Target, a DUF2158 domain-containing protein from Noviherbaspirillum: MASVITHHSVRIVTLEPGDTVATQGLPGDIILEDIGRGWITHFIDEDGTVESYEDPFDTYNKALGSAKAAAEYQASGE

Starting antibody Fv, numbered sequentially along each chain: VH: EVQLVESGGGLVQPGGSLRLSCAASGYTYNILFMHWVRQAPGKGLEWVARVFWPPPGFSYNQKFKGRFTLSVDNSKNTAYLQMNSLRAEDTAVYYCARASLRWWGQGTLVTVSS VL: DIQMTQSPSSLSASVGDRVTITCRSSQSNSYYYYNNSLHWYQQKPGKAPKLLIYTTSNLASGVPSRFSGSGSGTDFTLTISSLQPEDFATYFCSQKYSNKSTFGQGTKVEIK

Modelled complex:
Amino acid sequence: MASVITHHSVRIVTLEPGDTVATQGLPGDIILEDIGRGWITHFIDEDGTVESYEDPFDTYNKALGSAKAAAEYQASGE
Amino acid sequence: EVQLVESGGGLVQPGGSLRLSCAASGYTYNILFMHWVRQAPGKGLEWVARVFWPPPGFSYNQKFKGRFTLSVDNSKNTAYLQMNSLRAEDTAVYYCARASLRWWGQGTLVTVSS
Amino acid sequence: DIQMTQSPSSLSASVGDRVTITCRSSQSNSYYYYNNSLHWYQQKPGKAPKLLIYTTSNLASGVPSRFSGSGSGTDFTLTISSLQPEDFATYFCSQKYSNKSTFGQGTKVEIK
């Protein structure tokens, strides 16, 4: 099942098999996805457009850590 | 409304160097991705590079390998493009952009000419 | 390196015509996220490009419904169902692959 945590008021969504960014993402979300050879991150901007960091992290925890750092960085700009 | 403002363009001799700046303003949050795209006069768009942070990650068009270097100053919401060993074919308007290339600045002209 | 080839390079058309522009990638984008990274832009003289379509078929905010996008794999299409005078512009496709972006060479649309 897709899971959602909130970190510094940013939703971080972990996709399950069958989920997509389009079906699970909301503006402002950070999305984590397992592509088989690692985890990639997707960032949904305020207008729904998606920017992705496509070099896979080799573990979920590294991808989650990067997403949390990004959420903290976004929050620090207010 | 987000505003992106490029600066640092100008006339430079072949073999010279120039540093472009892209400053972001108009808040809803910090910028995580910044792209540089250039357009030679009368020509199409050419993607140059992208920076992501944190952690810092840089992607470059291999065409510019070793000549162009990105950097960022988070305290100023500013990205920089350092261009070295400039050639006449680098003459272009340089745009910065973010959010899957949705938001673009006005561009800054770089002219490389003897 | 991925190459993006647009067709045609230019065209002339009348107000009300249906216009179709194609974009072909030199590599099949078999990973489904790479299909979602295909975008279309409009650029008018003296202006920065404007996003029209993101992720193959989604209209960007404020873009008229006469614009549509479709395609998969290596072949993608931008369609303007009824050309308007304000649609005179150059159109570019772009695609991301391996953390890099590539633009097509552009298609200039002229209104008769």

The site had three parts. Heavy CDR-H1 and CDR-H2 lay against the target's helical A69, A70, Y73 and Q74 and its strand residues F43 and Y53. Target D45, D47 and E51 formed an acidic stretch, met by heavy R98, R102 and R50 and light K96. The light chain also reached target E33, E54 and D55. All structures and changes in binding described here were computed, and none was measured.

Variant 1 combined heavy L32V and F52R with light Y33K. L32 had rested on target F43, A70, Y73 and Q74, F52 on target F43 and Y53, and Y33 had hydrogen-bonded to target E33. Predicted affinity was much lower. The complex could not be modelled reliably, but shrinking one hydrophobic side chain and charging another plausibly disrupted the cover over target F43.

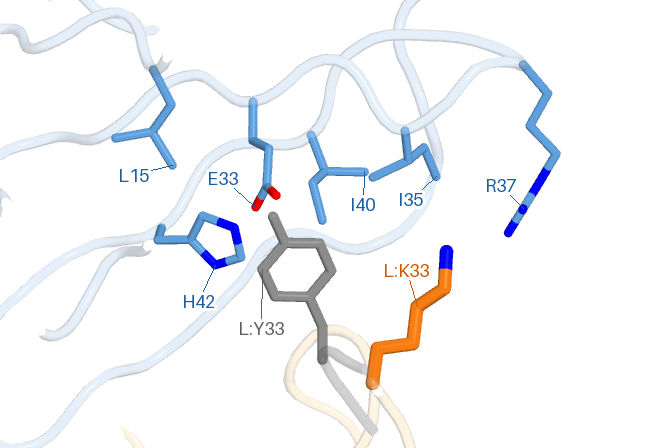
Light Y33K near target E33, I35 and I40, with the variant overlaid on the earlier pose (old side chain gray, new orange, target residues blue). In every panel, a dashed line is a polar contact in that particular model; only those that persist from model to model count as bonds in the text.

Variant 2 carried heavy N30R and light K96L. N30 had hydrogen-bonded to target S76 and the Y73 backbone, and K96 had paired with target E51. Predicted affinity was essentially unchanged, and the incumbent stayed. R30 lay along target Y73, G77 and E78 and bonded to the G77 backbone, while L96 touched target E54. The arginine's longer reach may have offset the lost salt bridge.

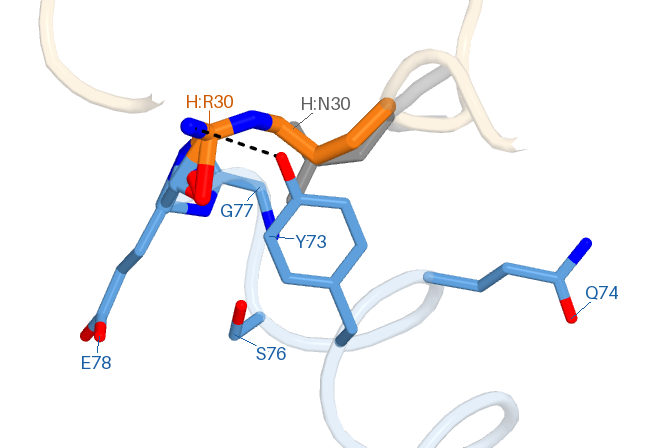
Heavy N30R beside target Y73, S76, G77 and E78.

Variant 3 made heavy F33Q, light Y33E and light Y97T. Heavy F33 had contacted target F43, E51 and S52, light Y33 had bonded to target E33, and Y97 had grazed target E54. Predicted affinity fell. The pose was too uncertain to read, though losing a ring beside target F43 and adding an acid near target E33 were both plausible costs.

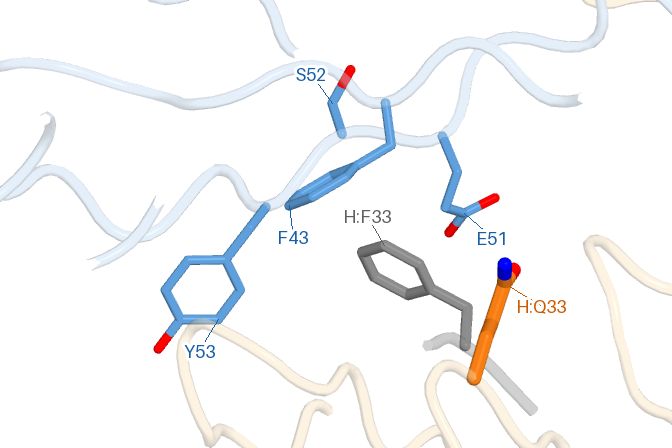
Heavy F33Q with target F43, E51, S52 and Y53.

In variant 4, heavy H35K and W53E replaced a hydrogen-bond partner of target E51 and a ring that both leaned on and bonded to target Y73. The result was lower predicted affinity. K35 formed a salt bridge with target E51, but E53 hardly reached target Y73, and heavy L32 left target A70. The new ion pair apparently could not make up for a looser hold on the helix.

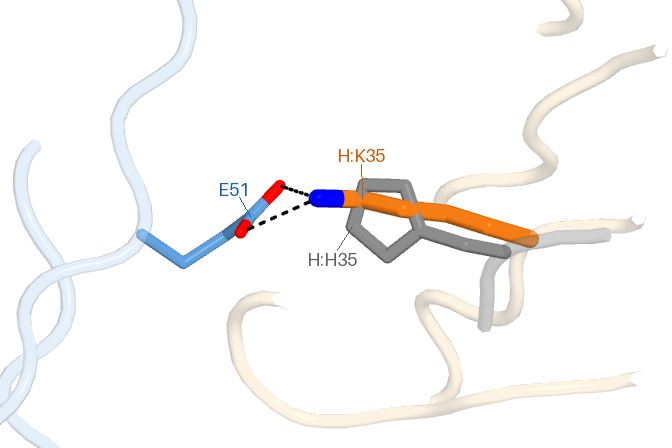
Heavy H35K and target E51.

Variant 5 paired heavy H35K, again at the target E51 contact, with heavy L32M, at the leucine between target F43 and the helix. Predicted affinity dropped. K35 made its salt bridge and light Y31 bonded to target R37, but M32 found no lasting contact and heavy W53 lost its bond to target Y73. Flexible methionine may have fitted less well than branched leucine, or lysine may have crowded the positive charges already around target E51.

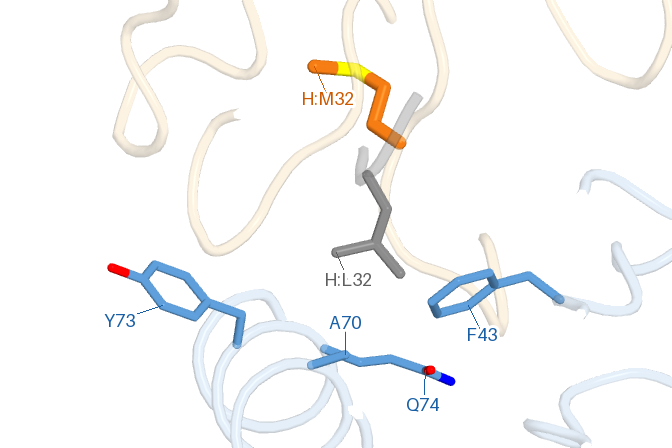
Heavy L32M among target F43, A70, Y73 and Q74.

Variant 6 introduced heavy Y29R and light Y32S. Y29 had only skirted target D45, E46, Q74 and E78, and Y32 had no consistent partner. Predicted affinity was much higher, and this became the incumbent. R29 settled against target Q74 and formed a salt bridge with target E78, while S32 stayed clear. A positive charge in this acidic corner was the likelier cause, although it was not tested alone.

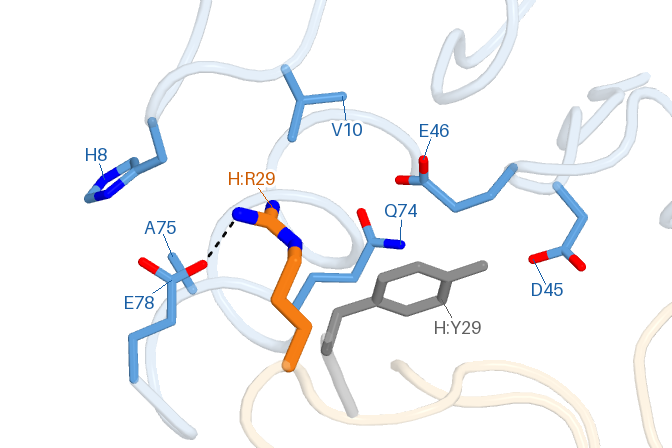
Heavy Y29R near target D45, E46, Q74 and E78.

Variant 7 added heavy N30R, G57L and A99N. N30 had bonded to target Y73, Q74 and S76, G57 had made no regular contact, and A99 had touched target D45. Predicted affinity rose, and all three were carried forward. R30 kept the bonds to target Q74 and S76 and reached G77, L57 met target Y53, and N99 hydrogen-bonded to target D45. Since N30R had brought no net gain in variant 2, the two enlarged small residues may have mattered more, though K96L clouded that comparison.

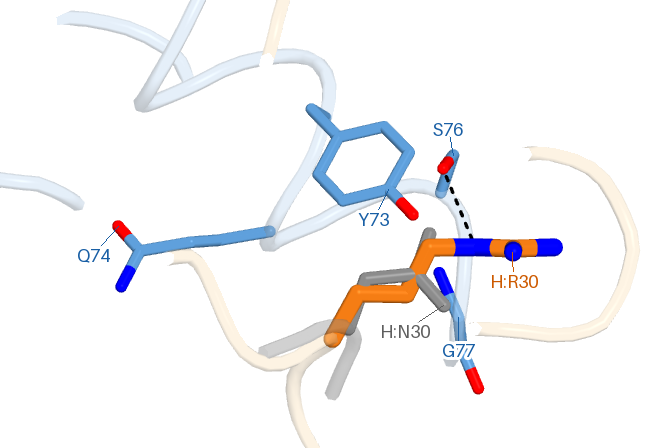
Heavy N30R with target Y73, Q74, S76 and G77.

Variant 8 tried heavy L32P and W53M with light Y31R. L32 had sat against target F43, A70 and Q74, W53 against target Y73, and Y31 against target I35. Predicted affinity was lower. M53 still contacted target Y73, but P32 only brushed the helix, and heavy R30 and N74 lost backbone bonds to it. Light R31 landed near target R37. Loop distortion by proline and charge repulsion were both likely contributors.

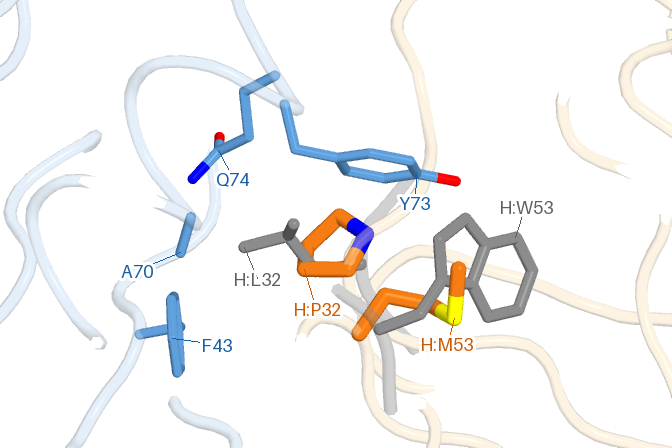
Heavy L32P and W53M facing target F43, A70, Y73 and Q74.

Variant 9 changed two peripheral residues through heavy T28N and light Y33D. T28 had lightly touched target Q74, G77 and E78, and Y33 had no stable contact in this incumbent. Predicted affinity declined. N28 gained a backbone bond to target E78 and D33 remained unengaged, while heavy N74, heavy R102 and light K96 each lost a contact. Aspartate may have been repelled by the acidic surface, but the contacts gave no clear explanation.

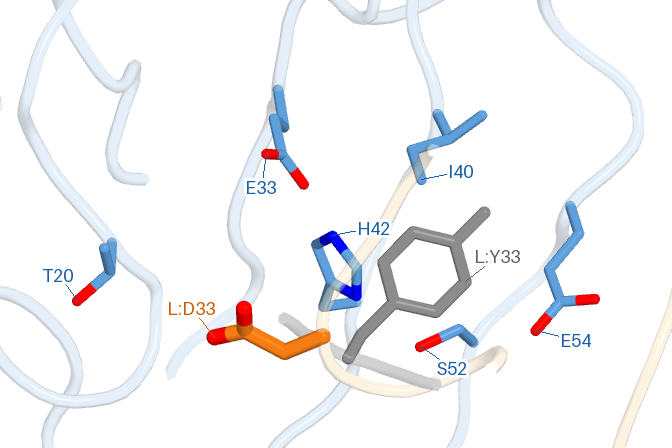
Light Y33D near target E33, I40, H42 and E54.

Variant 10 made heavy L57W and S100A. L57 had lain on target Y53, and S100 had touched target E51 and bonded to the V50 backbone. With higher predicted affinity, it took over as incumbent. W57 stayed on target Y53, and A100 touched target E51 and bonded to it through its backbone. The broader ring perhaps buried more surface. The gain came despite losing the salt bridge from light K96 to target E51 and the hydrogen bond from heavy W53 to target Y73.

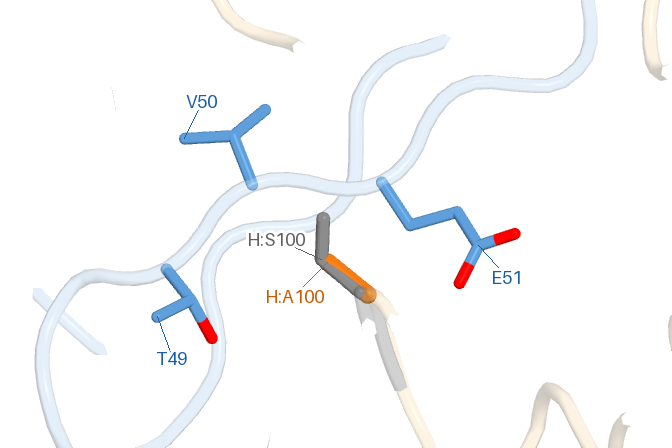
Heavy S100A beside target T49, V50 and E51.

Variant 11 combined heavy P54E and light N99Y. P54 had nestled against target A69, A70 and Y73, and N99 had hydrogen-bonded to target E54 and D55. Predicted affinity went down. Heavy E54 no longer reached target A70, and light Y99 touched target E54 without any of the hydrogen bonds. Despite new contacts from heavy R50 and W57, a charge on the helix's nonpolar face and a bulky ring at a polar position probably both fitted poorly.

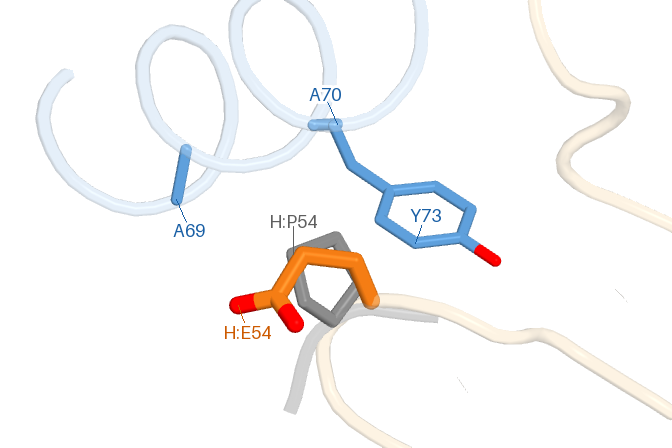
Heavy P54E against target A69, A70 and Y73.

Variant 12 comprised heavy I31S, heavy L32P and light N35K. I31 had grazed target Y73, L32 had contacted target F43, A70 and Q74, and N35 had no fixed partner. Lower predicted affinity followed. S31 and K35 engaged no more than their predecessors, while P32 kept target F43 and Q74 but lost A70. As in variant 8, proline seemed unable to span the space leucine had filled.

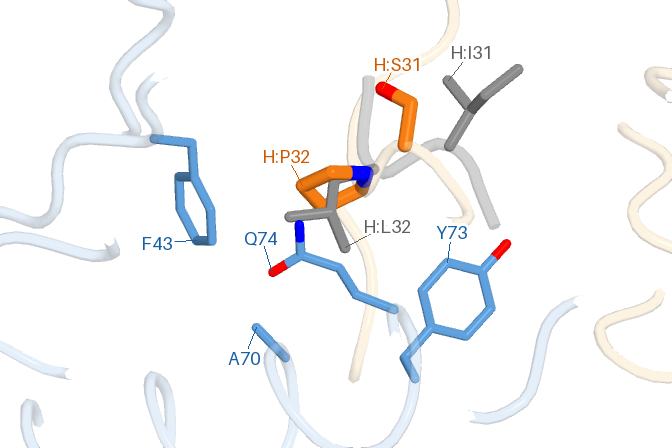
Heavy L32P and I31S near target F43, A70, Y73 and Q74.

Variant 13 carried heavy Y27R, L32Y and R50K. Y27 had just reached target G77, L32 had its same three partners, and R50 had bonded to both target E51 and the S52 backbone. Predicted affinity fell sharply. R27 made no persistent contact, and K50 kept the salt bridge but not the backbone bond. Y32 retained leucine's partners, yet heavy R30 and N74 lost backbone bonds to the helix. Tyrosine may have wedged the surfaces apart, and lysine lacked arginine's forked head for holding two partners.

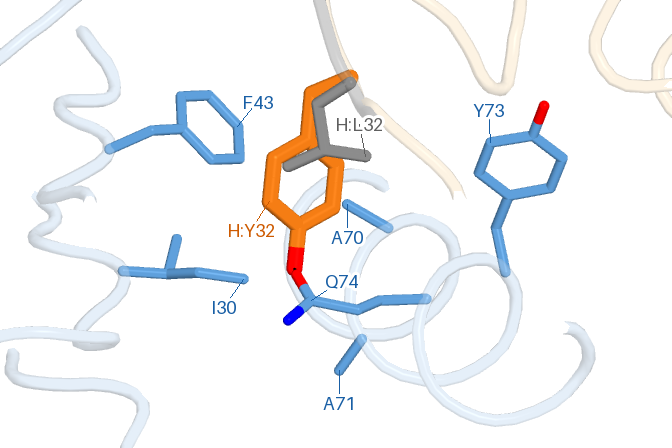
Heavy L32Y among target F43, A70, Y73 and Q74.

Variant 14 joined heavy W53M with light Y33R and S98G. W53 had leaned on target Y73, Y33 by then lay against target I35, I40, H42 and E54, and the S98 backbone had bonded to target E54. Predicted affinity was higher, making this the incumbent. M53 held target Y73, R33 only skimmed target D34 and I35, and G98 hardly met target E54. Heavy R50 and light K96 drew closer to target E51, and heavy N74 to target Y73. The substituted residues' own contacts did not explain the gain. Added positive charge may have helped, though variant 1, with lysine there, had fared badly alongside its other substitutions.

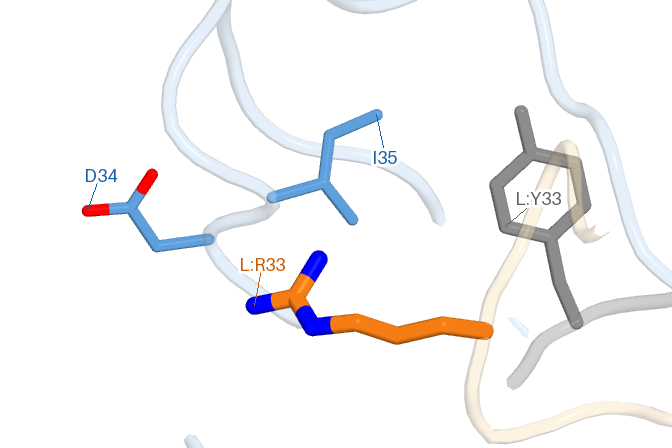
Light Y33R near target D34 and I35, with the earlier binder overlaid on the new pose.

Variant 15 made heavy L32G, heavy R102N and light R33N. L32 had contacted target F43, A70 and Q74, R102 had touched target T49 and formed a salt bridge with D47, and R33 had been marginally near target D34 and I35. Predicted affinity decreased. G32 and N33 had no dependable contacts, and heavy H35 lost its bond to target E51. N102 hydrogen-bonded to target D45, D47 and T49, which apparently did not compensate for an emptied hydrophobic position and two fewer positive charges.

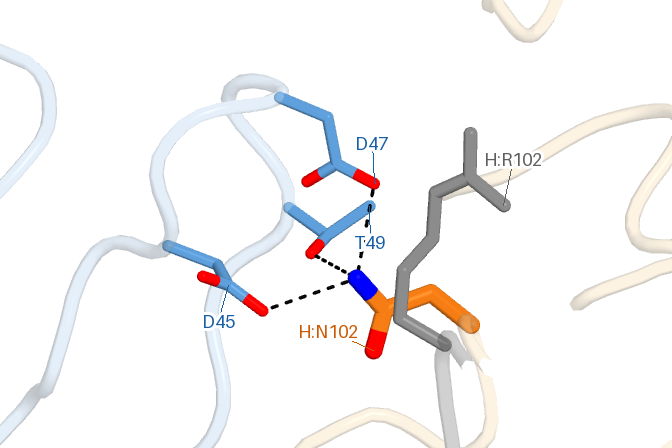
Heavy R102N with target D45, D47 and T49.

Variant 14 was the best overall, with a confidently modelled interface and much higher predicted affinity than the start. It carried heavy Y29R, N30R, W53M, G57W, A99N and S100A, and light Y32S, Y33R and S98G.

Its sequence: VH: EVQLVESGGGLVQPGGSLRLSCAASGYTRRILFMHWVRQAPGKGLEWVARVFMPPPWFSYNQKFKGRFTLSVDNSKNTAYLQMNSLRAEDTAVYYCARNALRWWGQGTLVTVSS VL: DIQMTQSPSSLSASVGDRVTITCRSSQSNSYSRYNNSLHWYQQKPGKAPKLLIYTTSNLASGVPSRFSGSGSGTDFTLTISSLQPEDFATYFCSQKYGNKSTFGQGTKVEIK

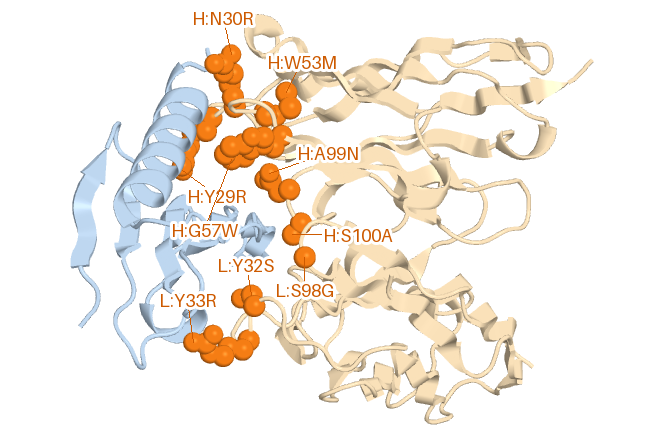
The whole final complex, with the target pale blue, the binder pale orange and the side chains that differ from the start as orange spheres.

The predictions favored a close hydrophobic cover over target F43, Y53, A70 and Y73, supplied by heavy L32, F33, F52 and P54, with tryptophan or methionine at heavy 53 and a large nonpolar residue at heavy 57. Every variant that replaced heavy L32 had lower predicted affinity, although each also changed something else.

Around that core, they favored positive and hydrogen-bonding side chains. Heavy R29 and R30 lay at the helix end, heavy R98 and N99 at target D45, heavy R102 at target D47, heavy H35 and R50 at target E51, and light K96 and N99 at target E54. Alanine sufficed at heavy 100.

The substitutions to avoid, judging from these combined trials, were acids at heavy 53, heavy 54 or light 33, polar replacements for heavy F33 or F52, lysine at heavy 35 or 50, and a positive charge beside target R37. An added salt bridge or hydrogen bond did not raise predicted affinity when the hydrophobic cover was disturbed along with it.